# Nanobody Substitutions Against a Bacterial DUF4258 Domain-Containing Protein

The target is a DUF4258 domain-containing protein from Bacteria, and the binder is a nanobody. All structures and outcomes here are a prediction model's view of the interface, not laboratory measurements. Residues are numbered sequentially along each chain.

Target sequence: MDYRLTRHAIEGLGERSIPLQLVEMVLADPEQQFEEDGLMVYQSRFEGTQGKTYLLRVFVNTAVSPARVVTVYRTSKLNKYWR

Starting binder sequence: DVQLVESGGGLVQPGGSLRLSCAYSGSIFPFYSPDWYRQAPGKERELVAGIKNRDGSYADSTNYADSVKGRFTISRDSAKNTVYLQMNSLKPEDTAVYYCNAVRRGGRRPYVYWGQGTQVTVSS

The predicted pose of the binder on its target:
């Protein structure tokens, strides 16, 4: 999809050491996607430092064009967020 | 495995220029070029410049940090598997370790790699 990151989302990439490439991969081919609190969530697992598995969660306002990536974060709590 | 090799760092005077290079391994990343981050002492790592569209159809600067916009330019040479960061009009606040990162495609899950970094020091 065609998208643009908000300033908040861009700042989150740096602060959380999330590669922009990973966001692009998840948005192109998410393992899971669903609506949460009025935003679309695109999420996929990935491996980071020493093979530890994380879930990348990408929150997108798809009601506008180009879509707006509002928030991005990663978590090791897969059981909590994996659908 | 993927190898990332940053180079081109060094000591420069304010107002000077440097070009950083990030060489990455082979064709396993045909669509996802490395992006540039930096981390100054005591600060969080920040995205400096990213190529939004890896196939080259959107080679614009929409993902530059505000503090470097108009001064830094990201570019790529896909034939050499290399991404460049041209840094002009350097300022002391640009002093940082500059990292590139890449994401390996294929296999079960994406795997995230970071380079070792290259030091840029801007000092009068």

## Proline 110 to leucine

The first step changes proline 110 to leucine in CDR3 of the binder. In the starting design, Pro110 packs against the target's Leu22 and Met25, and its backbone pairs with that of the target's Glu47.

This substitution is predicted to be favorable for binding, by a large margin, and it is carried forward. Leu110 keeps all of these contacts and adds packing on the target's Phe46. The likely reason is that leucine's larger greasy side chain covers more of this hydrophobic patch.

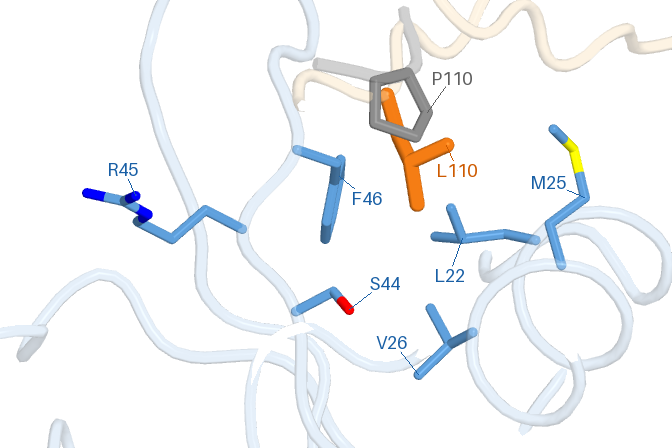
Proline 110 (gray) to leucine (orange), with the target's Leu22, Met25, Val26, Ser44, Arg45 and Phe46 in blue. In every panel, a dashed line is a polar contact in that particular model; the text follows the consensus of the predictions, so the two can differ.

## Asparagine 101 to tyrosine

The next substitution is asparagine 101 to tyrosine, at the start of CDR3. Asn101 rests against the target's Pro19.

Against the best design so far, it likely loses on binding, and heavily, so asparagine stays. Tyr101 still packs on Pro19, but the binder's Asp35 loses its hydrogen bonds to the backbone of the target's Leu20 and Gln21. Tyrosine's much greater bulk may be hard to fit here, though the contacts do not fully explain so large a drop.

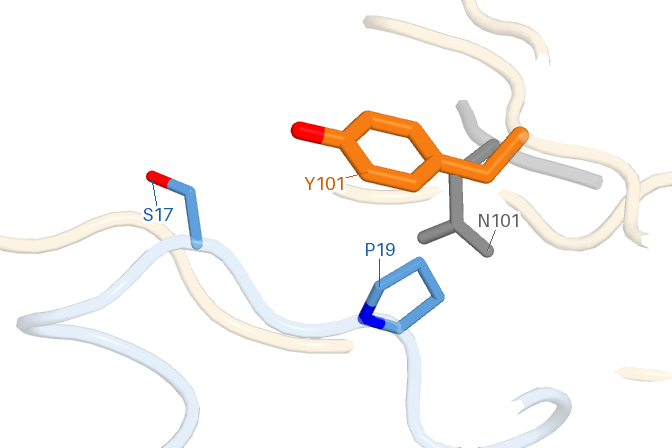
Asparagine 101 to tyrosine, with the target's Ser17 and Pro19.

## Leucine 110 to glutamine

This step returns to position 110 and changes leucine to glutamine. Leu110 packs on the target's Leu22, Met25 and Phe46 while its backbone pairs with Glu47.

Introducing glutamine is expected to lower binding to the target by a large margin, and leucine is kept. The model no longer settles on a reliable pose, so no new contacts can be read. A plausible reason is polarity: glutamine's amide is a poor match for greasy surroundings.

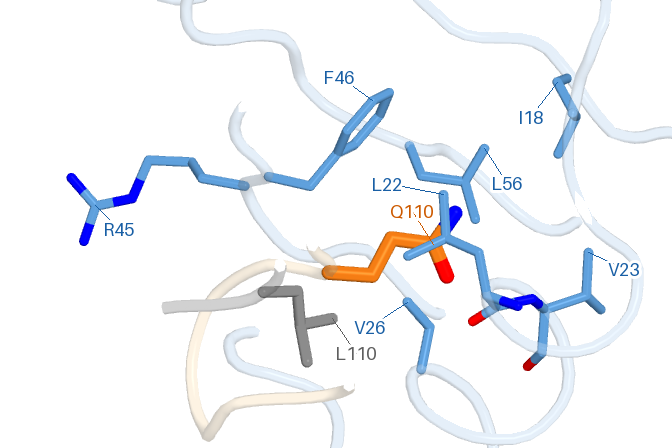
Leucine 110 to glutamine, laid onto the earlier design's pose, with the target's Ile18, Leu22, Val23, Val26, Arg45, Phe46 and Leu56.

## Serine 57 to leucine, tyrosine 58 to alanine, valine 103 to serine

Three substitutions arrive together: serine 57 to leucine and tyrosine 58 to alanine in CDR2, and valine 103 to serine in CDR3. Neither CDR2 residue has a steady contact with the target. Val103 packs on the target's Pro19, Gln21, Leu22 and Met25.

The predicted affinity conferred by the trio trails that of the best design so far by a wide margin, and none of it is kept. Again the model finds no dependable pose. Replacing a greasy valine with small, polar serine may contribute, but the step cannot separate the three effects.

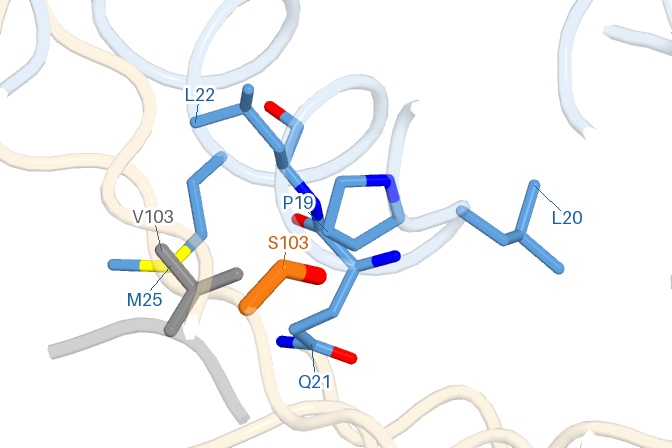
Valine 103 to serine, laid onto the earlier design's pose, with the target's Pro19, Leu20, Gln21, Leu22 and Met25.

## Valine 103 to leucine

Here valine 103 is changed alone, to leucine. The starting point is the same packing on the target's Pro19, Gln21, Leu22 and Met25.

With leucine 103, the modelled hold of the binder on the target loosens, and valine is retained. Leu103 touches the same target residues as before, while the binder's Asp35 exchanges its hydrogen bonds to the backbone of Leu20 and Gln21 for one to the Gln21 side chain. Leucine's extra size may suit this spot less well, but the contacts at 103 itself do not show why.

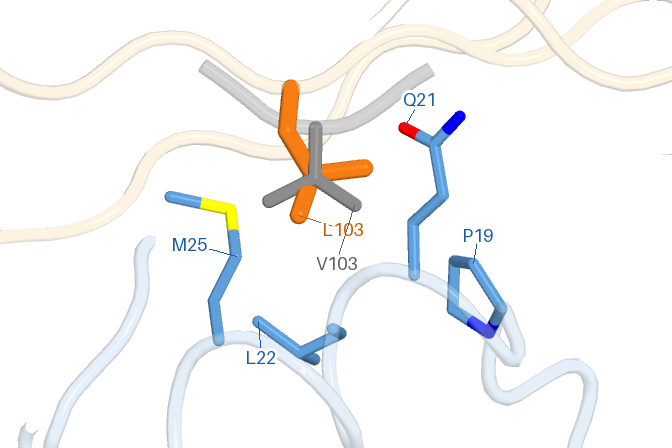
Valine 103 to leucine, with the target's Pro19, Gln21, Leu22 and Met25.

## Valine 112 to isoleucine

Valine 112 to isoleucine is a small enlargement near the end of CDR3. Val112 packs on the target's Pro19, Leu22 and Phe46, and its backbone pairs with that of Glu47.

The substitution is predicted to be unfavorable for binding, and valine remains. Ile112 still packs on Pro19 and Phe46, but its contact with Leu22 and its backbone pairing with Glu47 are gone. The added bulk probably disturbs a close fit.

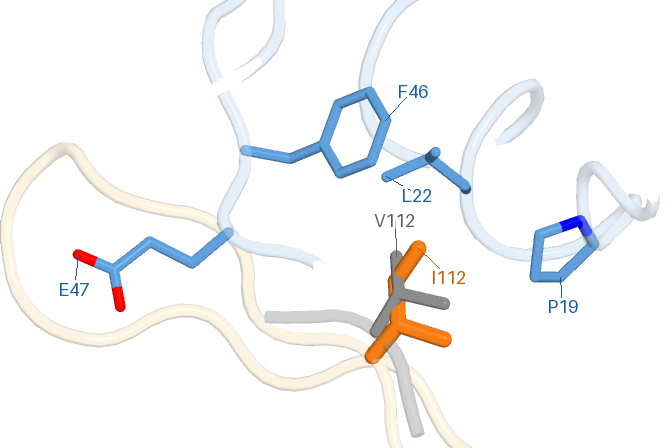
Valine 112 to isoleucine, with the target's Pro19, Leu22, Phe46 and Glu47.

## Leucine 110 to isoleucine, valine 112 to isoleucine

This step repeats isoleucine at 112 and adds leucine 110 to isoleucine. Both original residues pack on the target's Leu22 and Phe46 and pair through their backbones with Glu47; Leu110 also covers Met25, and Val112 covers Pro19.

Against the best design so far, the pair likely loses on binding, and neither change is adopted. Ile110 keeps every contact of Leu110. Ile112 keeps its backbone pairing this time but again misses Leu22. Since isoleucine 112 is also predicted to be harmful alone, its bulk may account for the loss; the effect of isoleucine 110 remains unresolved.

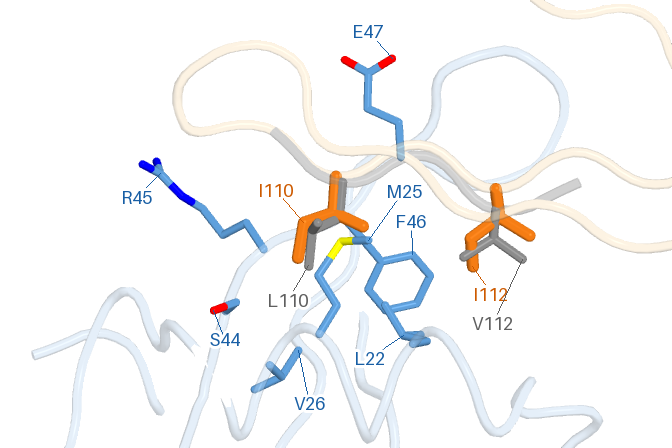
Leucine 110 and valine 112 to isoleucine, with the target's Leu22, Met25, Val26, Ser44, Arg45, Phe46 and Glu47.

## Isoleucine 28 to threonine, serine 33 to threonine, aspartate 55 to proline

Three substitutions are combined: isoleucine 28 to threonine and serine 33 to threonine in CDR1, and aspartate 55 to proline in CDR2. Only Ser33 comes near the target, lightly brushing Gln21.

Introducing them together is predicted to raise binding to the target, and all three are carried forward. Thr33 makes the same light contact, and the other two still have none. Elsewhere, the binder's Glu44 gains packing on the target's Gly14, while Asp35 loses its hydrogen bonds to the target's backbone. These contacts do not explain the gain, nor show which substitution matters.

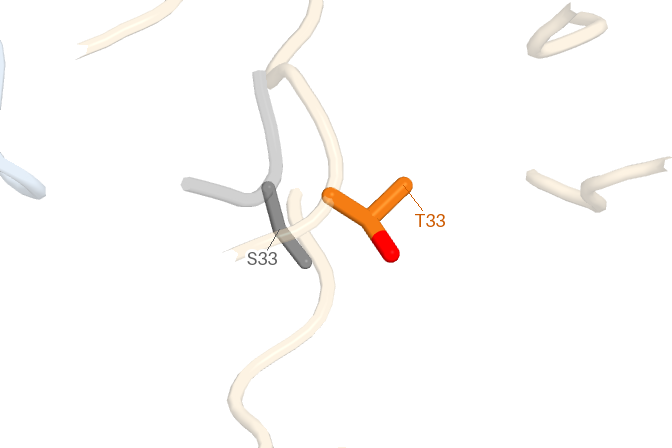
Serine 33 to threonine, with no target residue close enough to be drawn.

## Arginine 105 to lysine, tyrosine 111 to serine

Two CDR3 substitutions follow: arginine 105 to lysine and tyrosine 111 to serine. Arg105 packs on the target's Asp29 and forms a salt bridge with it, and Tyr111 packs on Glu47.

The predicted affinity conferred by the pair trails that of the best design so far, and both are left out. Lys105 keeps the salt bridge, as its positive charge allows, but Ser111 only grazes Glu47. The whole pose also shifts, so the loss cannot be assigned to either residue.

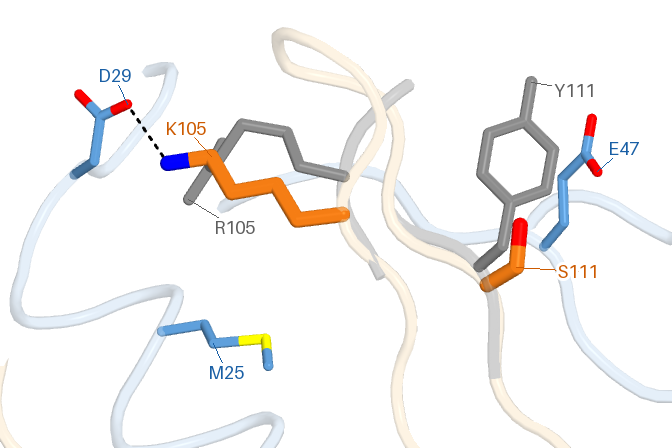
Arginine 105 to lysine and tyrosine 111 to serine, with the target's Met25, Asp29 and Glu47.

## Tyrosine 111 to serine

This step tests tyrosine 111 to serine alone. Tyr111 packs on the target's Glu47.

With serine 111, the binder's hold on the target is predicted to loosen, and tyrosine stays. Ser111 scarcely reaches Glu47, and the binder's Arg109 no longer packs on the target's Arg45. The simplest inference is size: serine is too small to replace tyrosine's coverage.

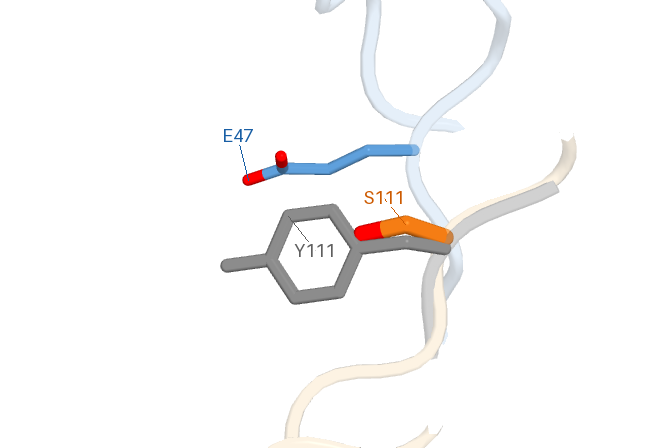
Tyrosine 111 to serine, with the target's Glu47.

## Tyrosine 32 to lysine, proline 34 to isoleucine

Two CDR1 substitutions come together: tyrosine 32 to lysine and proline 34 to isoleucine. Tyr32 packs on the target's Met25, while Pro34 has no steady contact.

The pair is predicted to be favorable for binding, and both are carried forward. Lys32 gives up the contact with Met25, and Ile34 gains none, but the neighboring Thr33 now packs on the target's Gln21. That modest gain may help, though the contacts leave the improvement largely unexplained and do not divide it between the two.

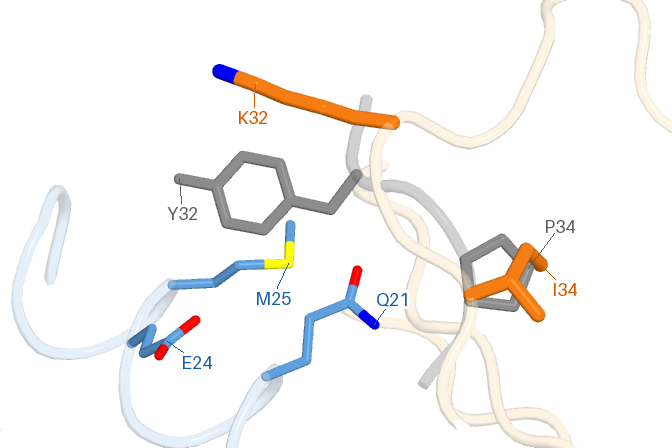
Tyrosine 32 to lysine and proline 34 to isoleucine, with the target's Gln21, Glu24 and Met25.

## Arginine 105 to lysine, tyrosine 111 to phenylalanine

Lysine 105 is tried again, now with tyrosine 111 to phenylalanine. Arg105 packs on the target's Asp29, forms a salt bridge with it and hydrogen-bonds to the backbone of Met25. Tyr111 packs on Glu47.

Against the best design so far, the pair likely ties on binding, and the design is left as it was. Lys105 retains only the salt bridge, and Phe111 still packs on Glu47. The conserved charge and aromatic ring plausibly preserve most of what these positions offer.

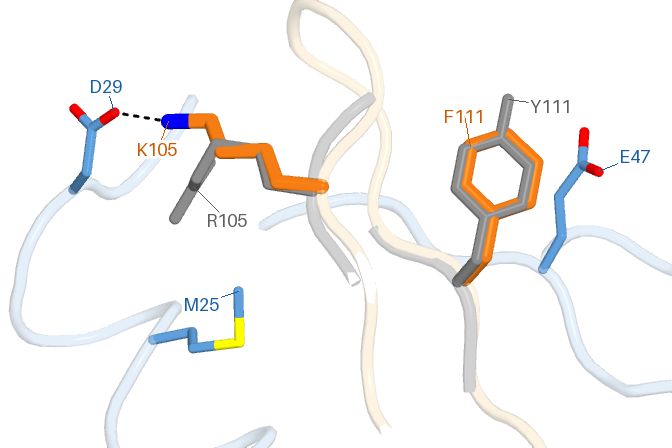
Arginine 105 to lysine and tyrosine 111 to phenylalanine, with the target's Met25, Asp29 and Glu47.

## Phenylalanine 29 to arginine

Phenylalanine 29 to arginine places a charge in CDR1, at a position without steady contact with the target.

Introducing it is predicted to leave binding to the target intact, and phenylalanine is kept. Arg29 makes no steady contact either, consistent with a position outside the interface.

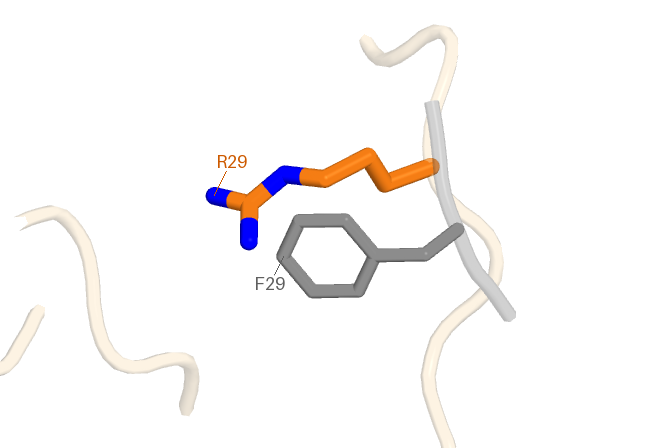
Phenylalanine 29 to arginine, with no target residue close enough to be drawn.

## Arginine 54 to glycine

Arginine 54 to glycine removes a long, charged side chain from CDR2. Arg54 has no steady contact with the target.

The predicted affinity conferred by glycine 54 equals that of the best design so far, and arginine stays. Gly54 also touches nothing on the target, so the side chain appears dispensable for binding.

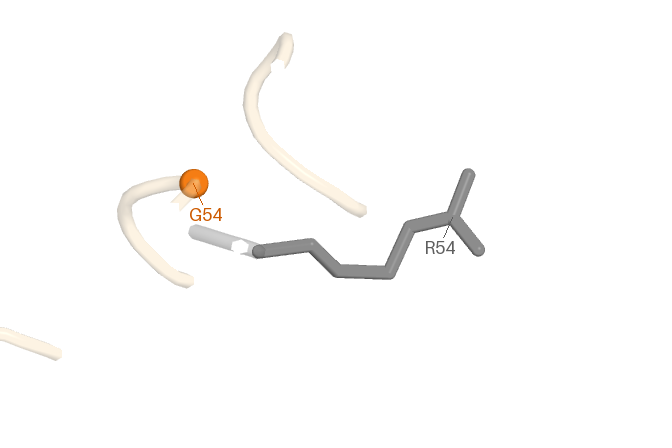
Arginine 54 to glycine, with no target residue close enough to be drawn.

## Arginine 105 to lysine, arginine 109 to leucine, tyrosine 111 to serine

Three CDR3 substitutions are joined: arginine 105 to lysine, arginine 109 to leucine and tyrosine 111 to serine. Arg105 holds the target's Asp29 and the backbone of Met25, Arg109 just reaches Glu47, and Tyr111 packs on Glu47.

With all three, the modelled hold of the binder on the target is unchanged, and none is adopted. Lys105 keeps the salt bridge, Ser111 largely loses Glu47, and Leu109 packs on the target's Phe46. That new greasy contact may offset losses elsewhere, but the combination does not prove it.

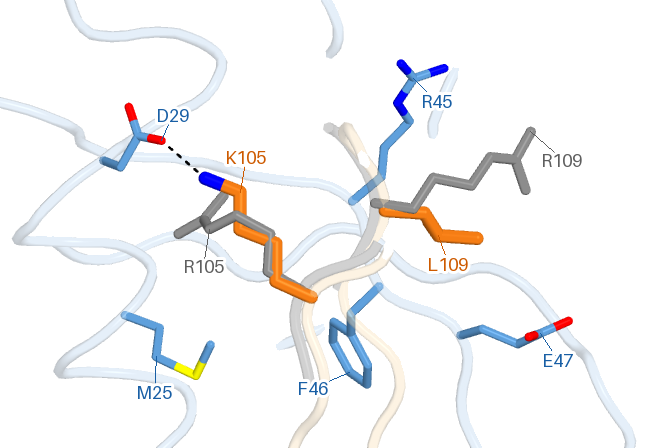
Arginine 105 to lysine and arginine 109 to leucine, with the target's Met25, Asp29, Arg45, Phe46 and Glu47.

## Leucine 110 to alanine, tyrosine 113 to tryptophan

This step changes leucine 110 to alanine and tyrosine 113 to tryptophan, both in CDR3. Leu110 packs on the target's Leu22, Met25 and Phe46, with its backbone paired to Glu47. Tyr113 only skims Thr49.

The pair is predicted to be unfavorable for binding, by a large margin, and both original residues stay. Ala110 keeps the backbone pairing but none of the side-chain packing, while Trp113 touches Thr49 as lightly as before. Alanine is probably too small to fill leucine's place, although tryptophan's share is not isolated.

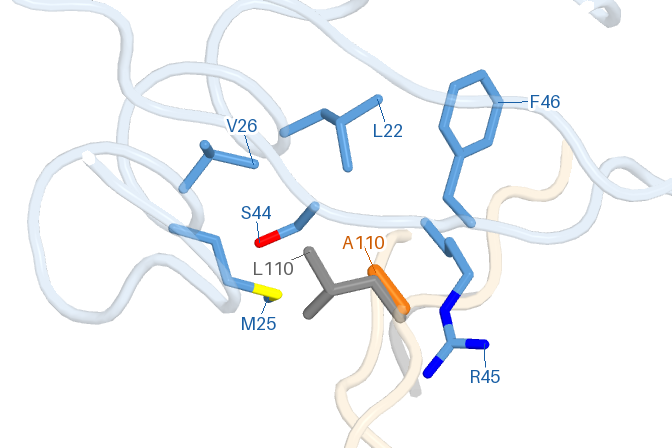
Leucine 110 to alanine, with the target's Leu22, Met25, Val26, Ser44, Arg45 and Phe46.

## Arginine 104 to serine, arginine 105 to lysine, tyrosine 111 to serine

The last step combines arginine 104 to serine, arginine 105 to lysine and tyrosine 111 to serine, all in CDR3. Arg104 barely meets the target's Met25; Arg105 engages Asp29 and the backbone of Met25; Tyr111 packs on Glu47.

Against the best design so far, the trio likely ties on binding, and the design does not change. Ser104 has no steady contact, Lys105 keeps the salt bridge and packs on Met25, and Ser111 hardly meets Glu47. The binder's Arg109 now packs on Glu47, which may compensate in part.

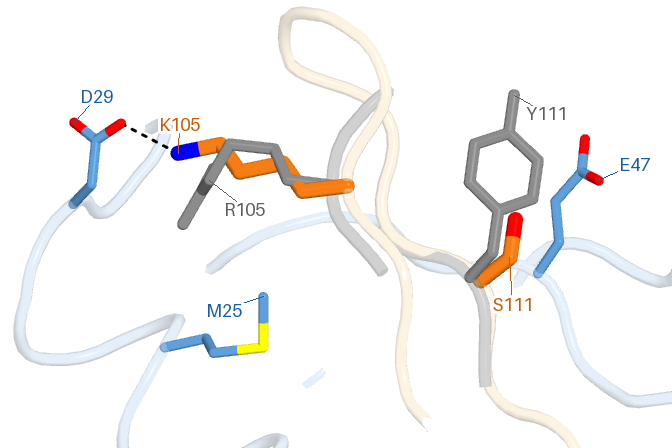
Arginine 105 to lysine and tyrosine 111 to serine, with the target's Met25, Asp29 and Glu47.

## The final design

The best design overall carries leucine 110, threonine 28, threonine 33, proline 55, lysine 32 and isoleucine 34. It is predicted to bind far better than the starting design, with a confidently modelled interface.

Final binder sequence: DVQLVESGGGLVQPGGSLRLSCAYSGSTFPFKTIDWYRQAPGKERELVAGIKNRPGSYADSTNYADSVKGRFTISRDSAKNTVYLQMNSLKPEDTAVYYCNAVRRGGRRLYVYWGQGTQVTVSS

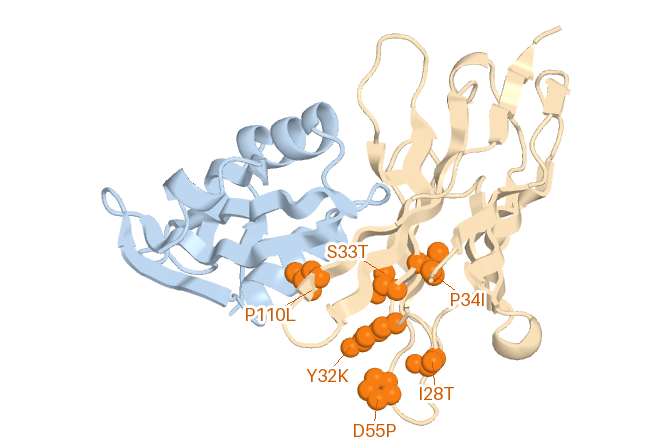
The whole final complex, with the target in pale blue, the binder in pale orange, and the side chains that differ from the start as orange spheres.

## What this target wants from a binder

The predictions favor a CDR3 that lays greasy side chains over the target's Pro19, Leu22, Met25 and Phe46 while its backbone pairs with Glu47. Position 110 is central. Leucine is the best residue tried there; glutamine is predicted to be very costly, and alanine is too, though only alongside another change. Large, flexible and hydrophobic is the safest description.

Valine is preferred at 103 and 112. Slightly larger residues are predicted to weaken binding at both, so added grease is not automatically helpful. At 101, compact asparagine is favored over bulky tyrosine.

Position 105 calls for a positive charge facing the target's Asp29. Lysine keeps that salt bridge in every combination tried, though it is never tested alone. At 111, a side chain broad enough to cover Glu47 is the cautious choice: serine alone is predicted to hurt, yet it is tolerated in later combinations.

In CDR1, threonine 33, lysine 32 and isoleucine 34 belong to favorable combinations, but their separate contributions are unknown. Positions 29 and 54 appear free to vary. The main things to avoid are polar or undersized residues at 110 and extra bulk at 101, 103 and 112.